Designing a minibinder for a DUF1367 domain-containing protein

The target is a DUF1367 domain-containing protein from Burkholderiales.

Target sequence: MTRIALRKDETGKLAGLTEADRRAFQRFKRKLENLPFGATITFEHRFPRSGKFHRLHFAMLGVVFDNQEQFTDPEDLRKWIEVGAGHCQLVPGPDGKPVALPKSVAYDSLDDAEFYEHHIKVLAFLRSRRATRFLWPAVDDEAAAAAVEGILQEFGA

Starting binder sequence: MSRRVRYIFVFLVEKDGRKMIEVIEIKAYESDDVDELQERALREAKEKLKERGFKDYEIRLVYRRRVILD

The two are predicted to dock like this:
């Protein structure tokens, strides 16, 4: 699969990011011009999210991971949080009952506003009694809530 | 007249780029001096860290919560 990185230039037009991307984009555009009537193409695209806010969000999840023992793999914690925050899809399970799966591609497909809305839902989920009781089952509700607030407030929450 | 309360102090402990929390609970009365209770909580947090062999860390209060027991 050929990847072409594009950048919107000062005139509002898309151009290849590197010289190689420019040549690849020119070749792609010529292929489009030469498509016969009724022909179809498929392509895949991604829009990058804000790097600074993205790093803040995942740094926050990292501190949550470092201060709990229910998960030994940070990706498992991240997926659990995504489902709890509602960033998931329902699919039929093997028994026909709905199962929530995290949208693992969604971070690459979310724009800045959608990612911010997701971040807010993650904060709400992490503050929930369901989440705090699961992450810190050995402490009472008030101590678990305080621990979460201590972590989240370091990241502007 | 003064209600019984529980203070929950959350300290952030930073060492070598890693961040950890220490949670200290102190039972007190609503009329007690919270600044004095906070200094007690900080000492307790430092003692717990010392028992675990921690050295050369930064520690600060990041959250405090009061829970009324009556």
């Amino acid at each position: 699969m050929t990847r072409i990185a594009l950048r919107k230039d000062e005139t509002g037009k898309l151009a290849g990011l590197t010289e190689a991307d420019r040549r690849a984009f020119q070749r792609f555009k010529r292929k489009l011009e030469n498509l016969p009537f009724g022909a179809t193409i498929t392509f895949e695209h991604r829009f990058p999210r804000s790097g600074k806010f993205h790093r803040l969000h995942f740094a926050m999840l990292g501190v949550v991971f470092d201060n709990q023992e229910q998960f030994t793999d940070p990706e498992d914690l991240r997926k659990w949080i995504e489902v709890g925050a509602g960033h998931c899809q329902l699919v039929p399970g093997p028994d026909g009952k709905p199962v929530a799966l995290p949208k693992s591609v969604a971070y690459d497909s979310l724009d800045d506003a959608e990612f911010y809305e997701h971040h807010i839902k993650v904060l709400a989920f992490l503050r929930s009694r369901r989440a705090t009781r699961f992450l810190w089952p050995a402490v009472d509700d008030e101590a678990a809530a305080a621990a979460v607030e201590g972590i989240l407030q370091e990241f502007g929450a | 007249m003064s209600r019984r309360v529980r203070y929950i102090f959350v300290f952030l402990v930073e060492k070598d780029g890693r961040k950890m929390i220490e949670v200290i609970e102190i039972k007190a009365y609503e009329s007690d001096d919270v600044d004095e209770l906070q200094e007690r909580a900080l000492r307790e947090a430092k003692e717990k860290l010392k028992e675990r062999g921690f050295k050369d860390y930064e520690i600060r209060l990041v959250y405090r919560r009061r829970v009324i027991l009556d």

All structures and binding outcomes here are computed predictions, and none has been measured in an experiment.

Trial 1. What happens when Val62, on the binder's third strand, is changed to Ser?

Result: Predicted affinity is much higher, and this variant becomes the parent sequence. Val62 lay against Gly150 and Glu154 in a target helix. Ser62 stays against Gly150 and forms a hydrogen bond to its backbone, while binder Val10 also gains contact with Gly150. Glycine leaves the helix backbone exposed, so a small polar side chain probably fits here better than a branched one.

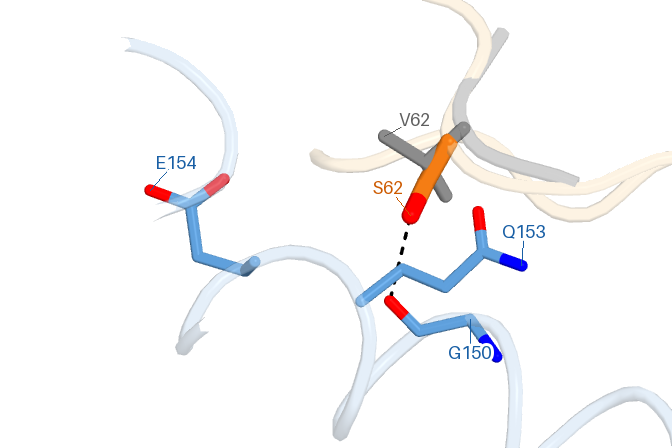
Val62 to Ser near target Gly150, Gln153 and Glu154, with the old side chain in gray, the new one in orange and target residues in blue. The close-ups each come from a single predicted structure, whose polar contacts are dashed; the text goes by what most predictions agree on, which may be fewer bonds.

Trial 2. How does the binder respond to Arg6 to Gln, on its first strand?

Result: The mutation is predicted to impair binding and is dropped. Arg6 forms a salt bridge with Asp140 in a target loop, whereas the shorter, neutral Gln makes no lasting contact. Losing the charge pair is the likely cost.

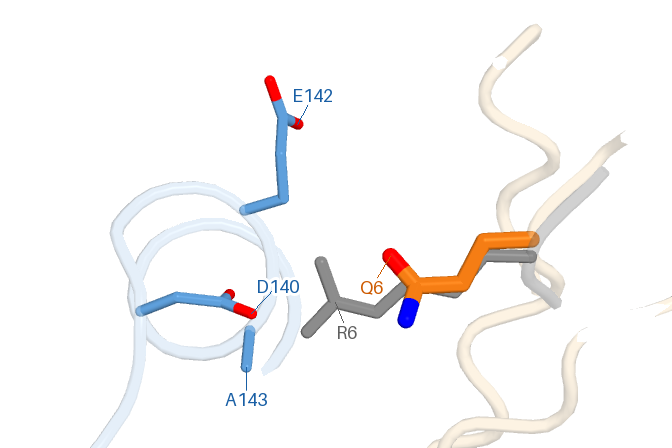
Arg6 to Gln beside target Asp140, Glu142 and Ala143.

Trial 3. What does Arg65 to Met do on the binder's third strand?

Result: Predicted affinity is about the same, so the parent sequence stays. The salt bridge to target Glu142 is lost, but Met65 rests against Glu142, Ala145 and Ala146, and binder Arg6 picks up a salt bridge to Glu142. These gains may offset the loss.

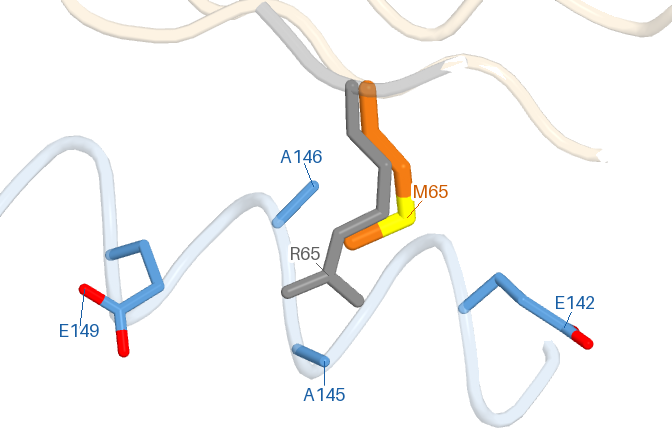
Arg65 to Met with target Glu142, Ala145, Ala146 and Glu149.

Trial 4. What follows from combining Ile21 to Thr, on the binder's second strand, with Ser62 to Ala?

Result: Predicted affinity is much lower, and neither mutation is kept. In the parent sequence, Ile21 touches target Asn67, Ala147 and Ile151 and makes a backbone hydrogen bond to Asn67, while Ser62 bonds to Gly150. The variant cannot be placed reliably on the target. Thr offers less nonpolar surface and Ala has no hydroxyl, so either change could be responsible.

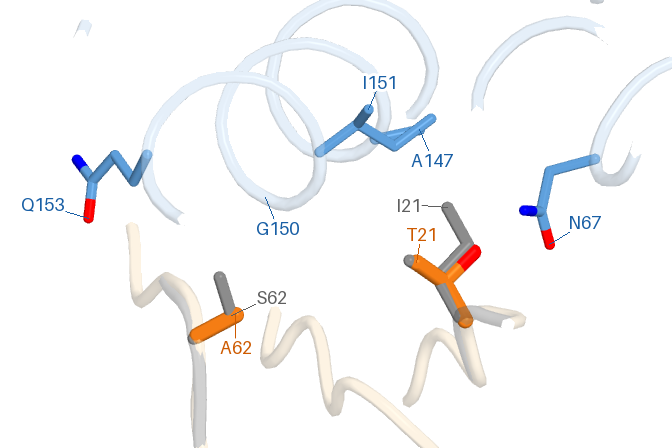
Ile21 to Thr and Ser62 to Ala, overlaid on the parent's pose near target Asn67, Ala147, Gly150 and Ile151.

Trial 5. What is the effect of Ile8 to Arg on the binder's first strand?

Result: This is predicted to impair binding severely and is discarded. Ile8 sits against target Glu142 and Ala146, and with Arg there the binding arrangement becomes uncertain. Although acidic residues are nearby, a long charged side chain probably fits poorly where a compact nonpolar one meets the helix.

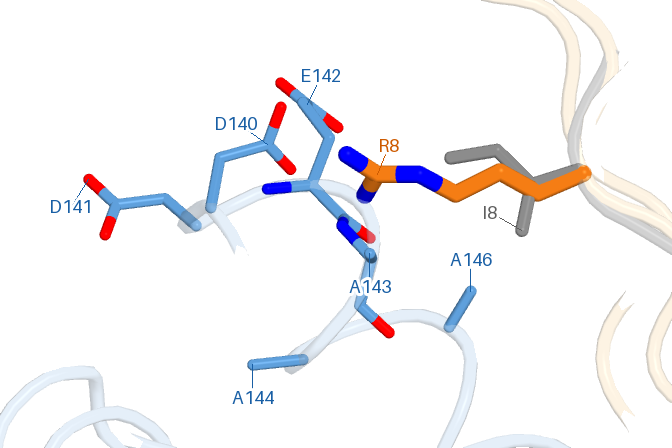
Ile8 to Arg, overlaid on the parent's pose near target Asp140, Glu142, Ala143 and Ala146.

Trial 6. How does the binder fare with Leu12 to Met on its first strand and Met20 to Arg on its second?

Result: The pair is predicted to improve binding, and both mutations enter the parent sequence. Met12 lies against target Glu154, as Leu did. Met20 only grazed target Asn67, whereas Arg20 reaches the backbone of Asp66 with a hydrogen bond. That bond or a better fit of the flexible Met12 could explain the gain, but the trial cannot separate them.

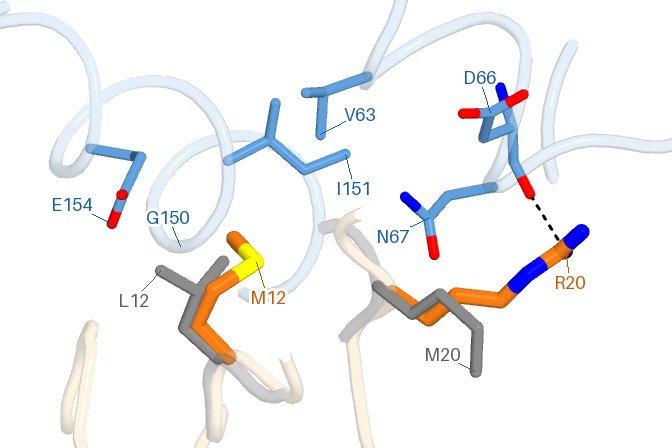
Leu12 to Met and Met20 to Arg with target Asp66, Asn67 and Glu154.

Trial 7. What comes of Lys48 to Arg in the binder's helix?

Result: Predicted affinity is essentially unchanged, and Lys48 stays. Neither side chain makes a stable contact with the target, and the swap preserves the positive charge.

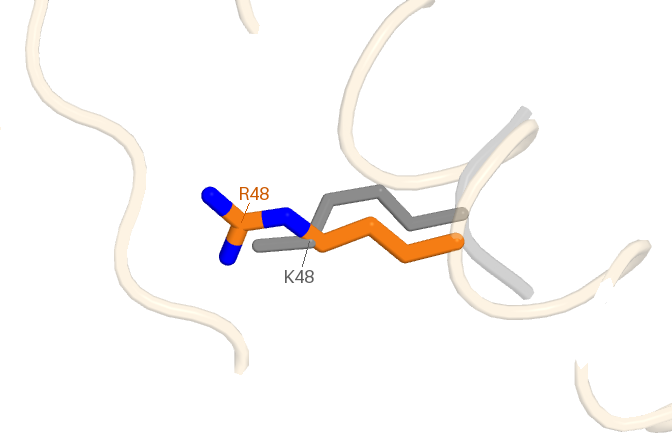
Lys48 to Arg, with no target residue close enough to be drawn.

Trial 8. What happens when binder Ile8 to Val is paired with Tyr63 to Arg, on the third strand?

Result: Predicted affinity is far lower, so both are dropped. Val8 touches target Ala143 and Ala146, where Ile touched Glu142 and Ala146. Tyr63 covered target Ala146, Glu149, Gly150 and Gln153, but Arg63 keeps only Glu149, and binder Val10 loses Gly150. The lost ring is a plausible cause, though Val8 may contribute.

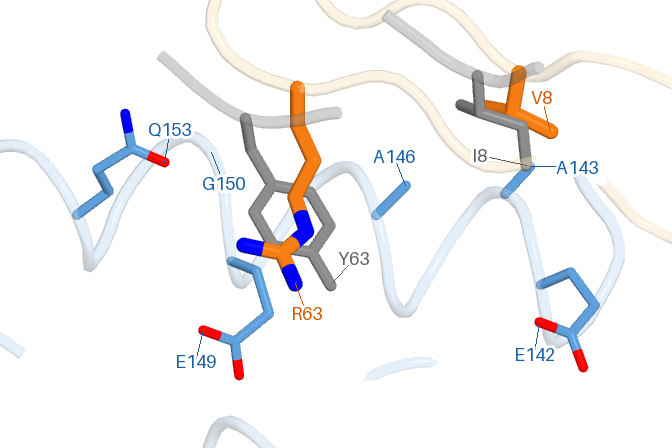
Ile8 to Val and Tyr63 to Arg with target Glu142, Ala143, Ala146, Glu149, Gly150 and Gln153.

Trial 9. What do Arg18 to Asp, on the binder's second strand, and Arg60 to Val, on its third, do together?

Result: They are predicted to impair binding, and the parent sequence stands. Arg18 formed a salt bridge with target Asp66, and Asp18 puts a like charge beside it. Arg60 paired with target Glu154, while Val60 has no lasting contact. Repulsion, the lost salt bridges or both could account for the decline.

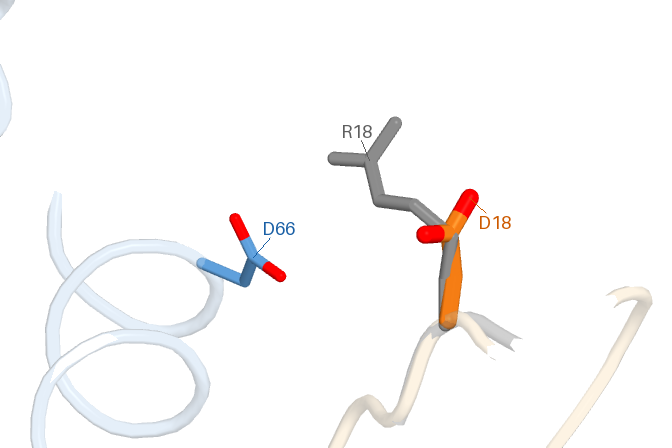
Arg18 to Asp beside target Asp66.

Trial 10. How does Lys19 to Ser, on the binder's second strand, affect the complex?

Result: Predicted affinity is lower, and Lys19 is retained. Ser keeps the contact with target Val63 and the backbone hydrogen bond to Asn67, but loses the salt bridge to Glu154. Binder Ser62 gains a hydrogen bond to Glu154 and Arg65 touches target Ala145, apparently without making up for that charge pair.

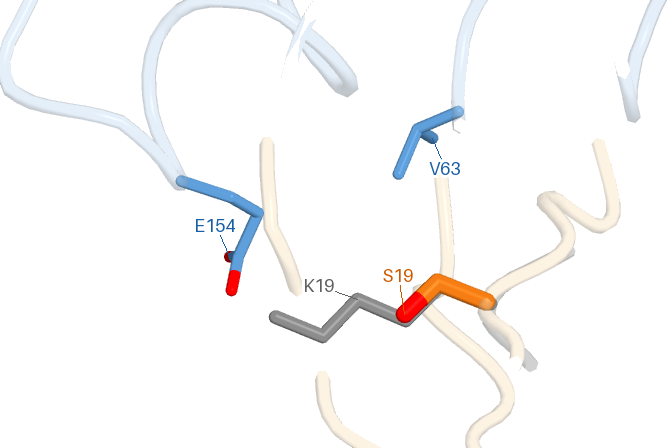
Lys19 to Ser with target Val63 and Glu154.

Trial 11. What is the outcome of Arg6 to Ala with Val10 to Arg, both on the binder's first strand?

Result: A large loss of binding is predicted, and neither is carried forward. Arg6 paired with target Asp140 and Val10 nestled against Ala146 and Gly150, but the variant has no dependable position on the target. Ala cannot form the salt bridge, and Arg10 probably crowds a close-fitting, nonpolar spot. Their separate costs are unknown.

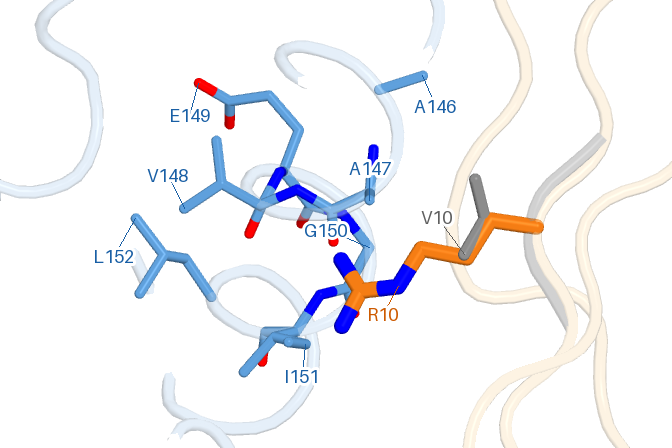
Val10 to Arg, overlaid on the parent's pose near target Ala146, Ala147, Gly150 and Ile151.

Trial 12. What does binder Tyr63 to Lys do on its own?

Result: Predicted affinity is much lower, so Tyr63 stays. Like Arg in trial 8, Lys touches only target Glu149, giving up Ala146, Gly150 and Gln153. Binder Arg65 gains contact with target Ala145. This single mutation suggests that the broad aromatic ring is worth far more here than a positive charge near Glu149.

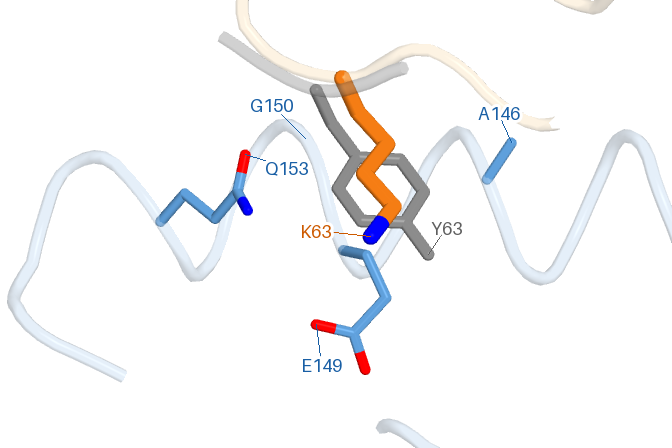
Tyr63 to Lys with target Ala146, Glu149, Gly150 and Gln153.

Trial 13. What changes with Ile21 to Trp in the binder?

Result: The mutation is predicted to impair binding and is set aside. Trp keeps the contacts with target Asn67, Ala147 and Ile151 and adds Trp136. Nearby, binder Val10 trades Gly150 for Ala147, Met12 gains Ile151, and Arg65 gains Ala146. The added contacts do not explain the decline, although the bulky ring may shift the binder out of its preferred fit.

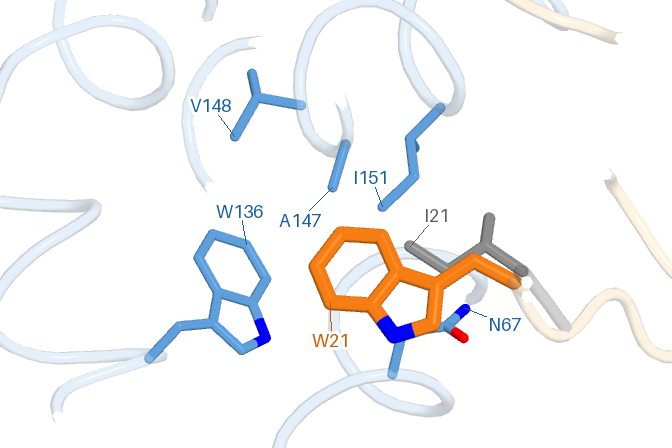
Ile21 to Trp with target Asn67, Trp136, Ala147 and Ile151.

Trial 14. What happens when binder Arg18 becomes Leu?

Result: Predicted affinity holds roughly level, and the parent sequence is unchanged. The salt bridge to target Asp66 gives way to a faint contact, and binder Arg65 gains Ala145. This bridge seems dispensable, so the loss in trial 9 more likely came from the repelling Asp18, the removal of Arg60, or both.

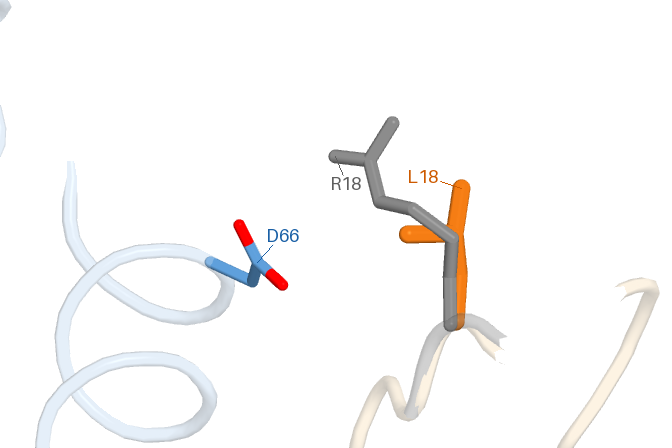
Arg18 to Leu beside target Asp66.

Trial 15. How do binder Val10 to Ile and Tyr63 to Val perform together?

Result: Predicted affinity is lower, and both are dropped. Ile10 touches target Ala146 and Ala147 but no longer Gly150. The new Val at binder position 63 keeps Glu149 and Gly150 and loses Ala146 and Gln153. Binder Ile8 also loses Ala146, while Arg65 gains Ala145 and Ala146. Reduced coverage at position 63 fits the earlier trials, but the larger Ile10 may share responsibility.

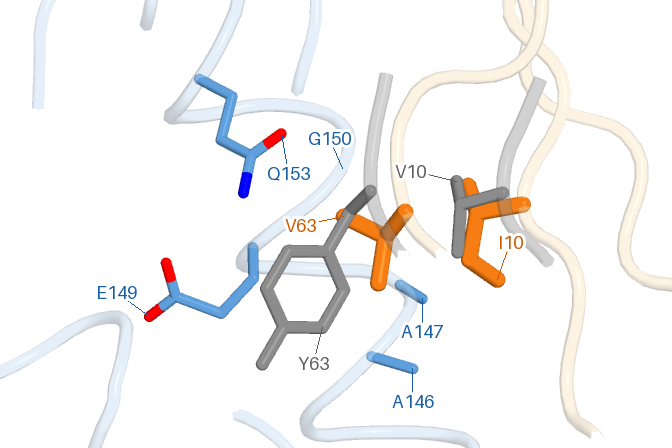
Val10 to Ile and Tyr63 to Val with target Ala146, Ala147, Glu149, Gly150 and Gln153.

Trial 16. What is the effect of Tyr29 to Leu on the binder's second strand?

Result: No appreciable change in binding is predicted, and Tyr29 remains. Neither residue engages the target consistently, which probably explains why this ring can be replaced.

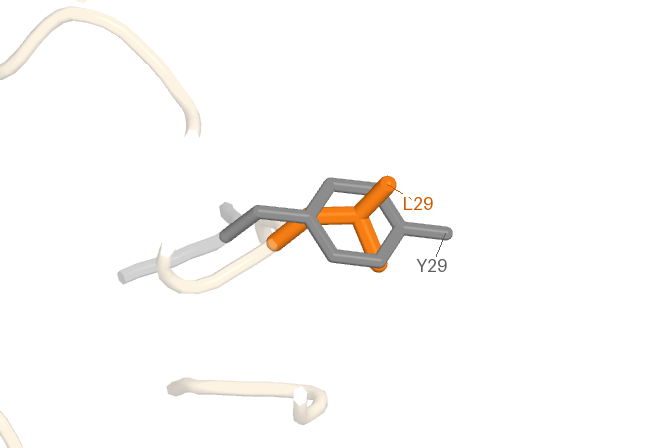
Tyr29 to Leu, with no target residue near enough to be shown.

Trial 17. What follows from binder Arg6 to Ala together with Val67 to Thr, on the third strand?

Result: The combination is predicted to impair binding and is not kept. Ala6 loses the salt bridge to target Asp140, and Thr67 only brushes Glu142, against which Val rested. The decline agrees with trial 2, though Thr67 may add to it. The much larger loss in trial 11, which also had Ala6, suggests that Arg10 did harm of its own.

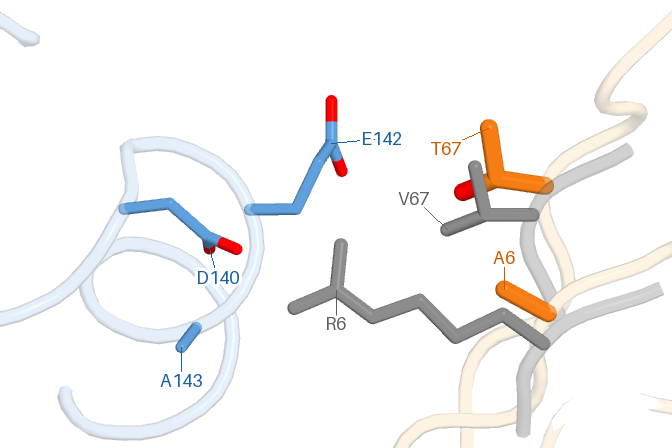
Arg6 to Ala and Val67 to Thr with target Asp140, Glu142 and Ala143.

Trial 18. What do Met12 to Leu and Lys19 to Arg do in the binder?

Result: Predicted affinity is lower, so Met12 and Lys19 both stay. Leu12, the starting residue, still touches target Glu154. Arg19 keeps target Val63 and the backbone hydrogen bond to Asn67 and adds Phe155, but lacks the salt bridge to Glu154 despite its positive charge. That loss echoes trial 10, although undoing Met12 could also matter.

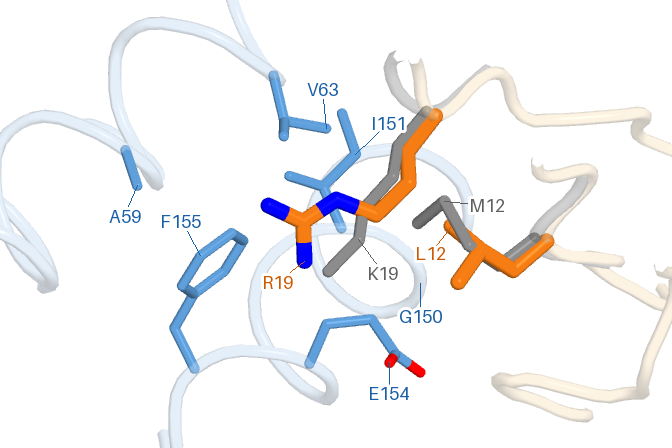
Met12 to Leu and Lys19 to Arg with target Val63, Glu154 and Phe155.

Trial 19. How does the binder respond to Val23 to Leu on its second strand?

Result: Predicted affinity is higher, and the variant becomes the parent sequence. Val23 made no lasting contact with the target, whereas Leu reaches Ala143 and Ala147. The longer nonpolar side chain probably fills space above these small alanines.

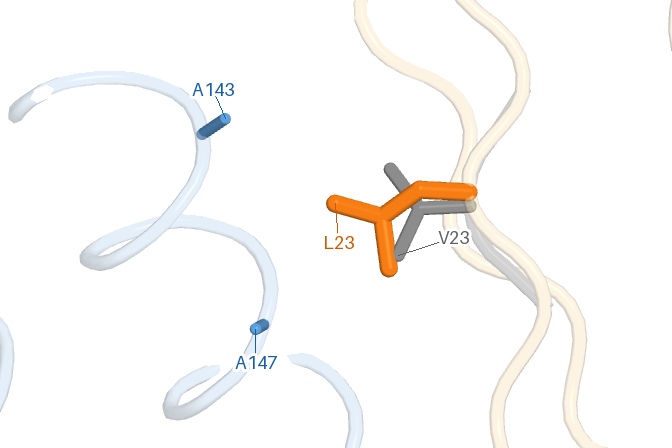
Val23 to Leu with target Ala143 and Ala147.

The best design overall carries Leu12 to Met, Met20 to Arg, Val23 to Leu and Val62 to Ser. Its interface is modelled with confidence, and its predicted affinity is much higher than that of the starting binder.

Final binder sequence: MSRRVRYIFVFMVEKDGRKRIELIEIKAYESDDVDELQERALREAKEKLKERGFKDYEIRLSYRRRVILD

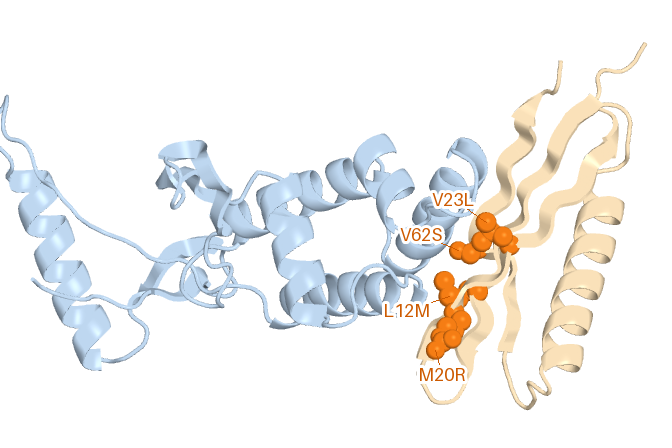
The final complex, with the target in pale blue, the binder in pale orange and side chains that differ from the start as orange spheres.

The predictions favor a binder whose strands lie closely against the target helix running from Glu142 to Glu154. Its alanines and Gly150 suit well-sized nonpolar side chains: binder Ile8 and Val10 over Ala146, Ile21 against Ala147 and Ile151, and Leu23 over Ala143 and Ala147. Binder position 62 does best among those tried with the small Ser, which hydrogen bonds to the backbone of Gly150, and position 63 with the broad ring of Tyr.

Around this patch, the predictions favor positive charges that reach the target's acidic residues, most clearly binder Arg6 for Asp140 and Lys19 for Glu154. Binder Arg60 also pairs with Glu154, but is never tested alone. Met12 and Arg20 are favored as a pair, although the Arg20 hydrogen bond is not a stable feature of the final model. Binder Arg18 and Arg65 can give way to Leu and Met with little predicted effect, and positions 29 and 48 tolerate the swaps tried.

The changes to avoid, according to the predictions, are long charged side chains at binder positions 8 and 63 and probably 10, a residue as bulky as Trp at 21, and loss of the salt bridges at 6 and 19. A negative charge beside target Asp66 is also suspect.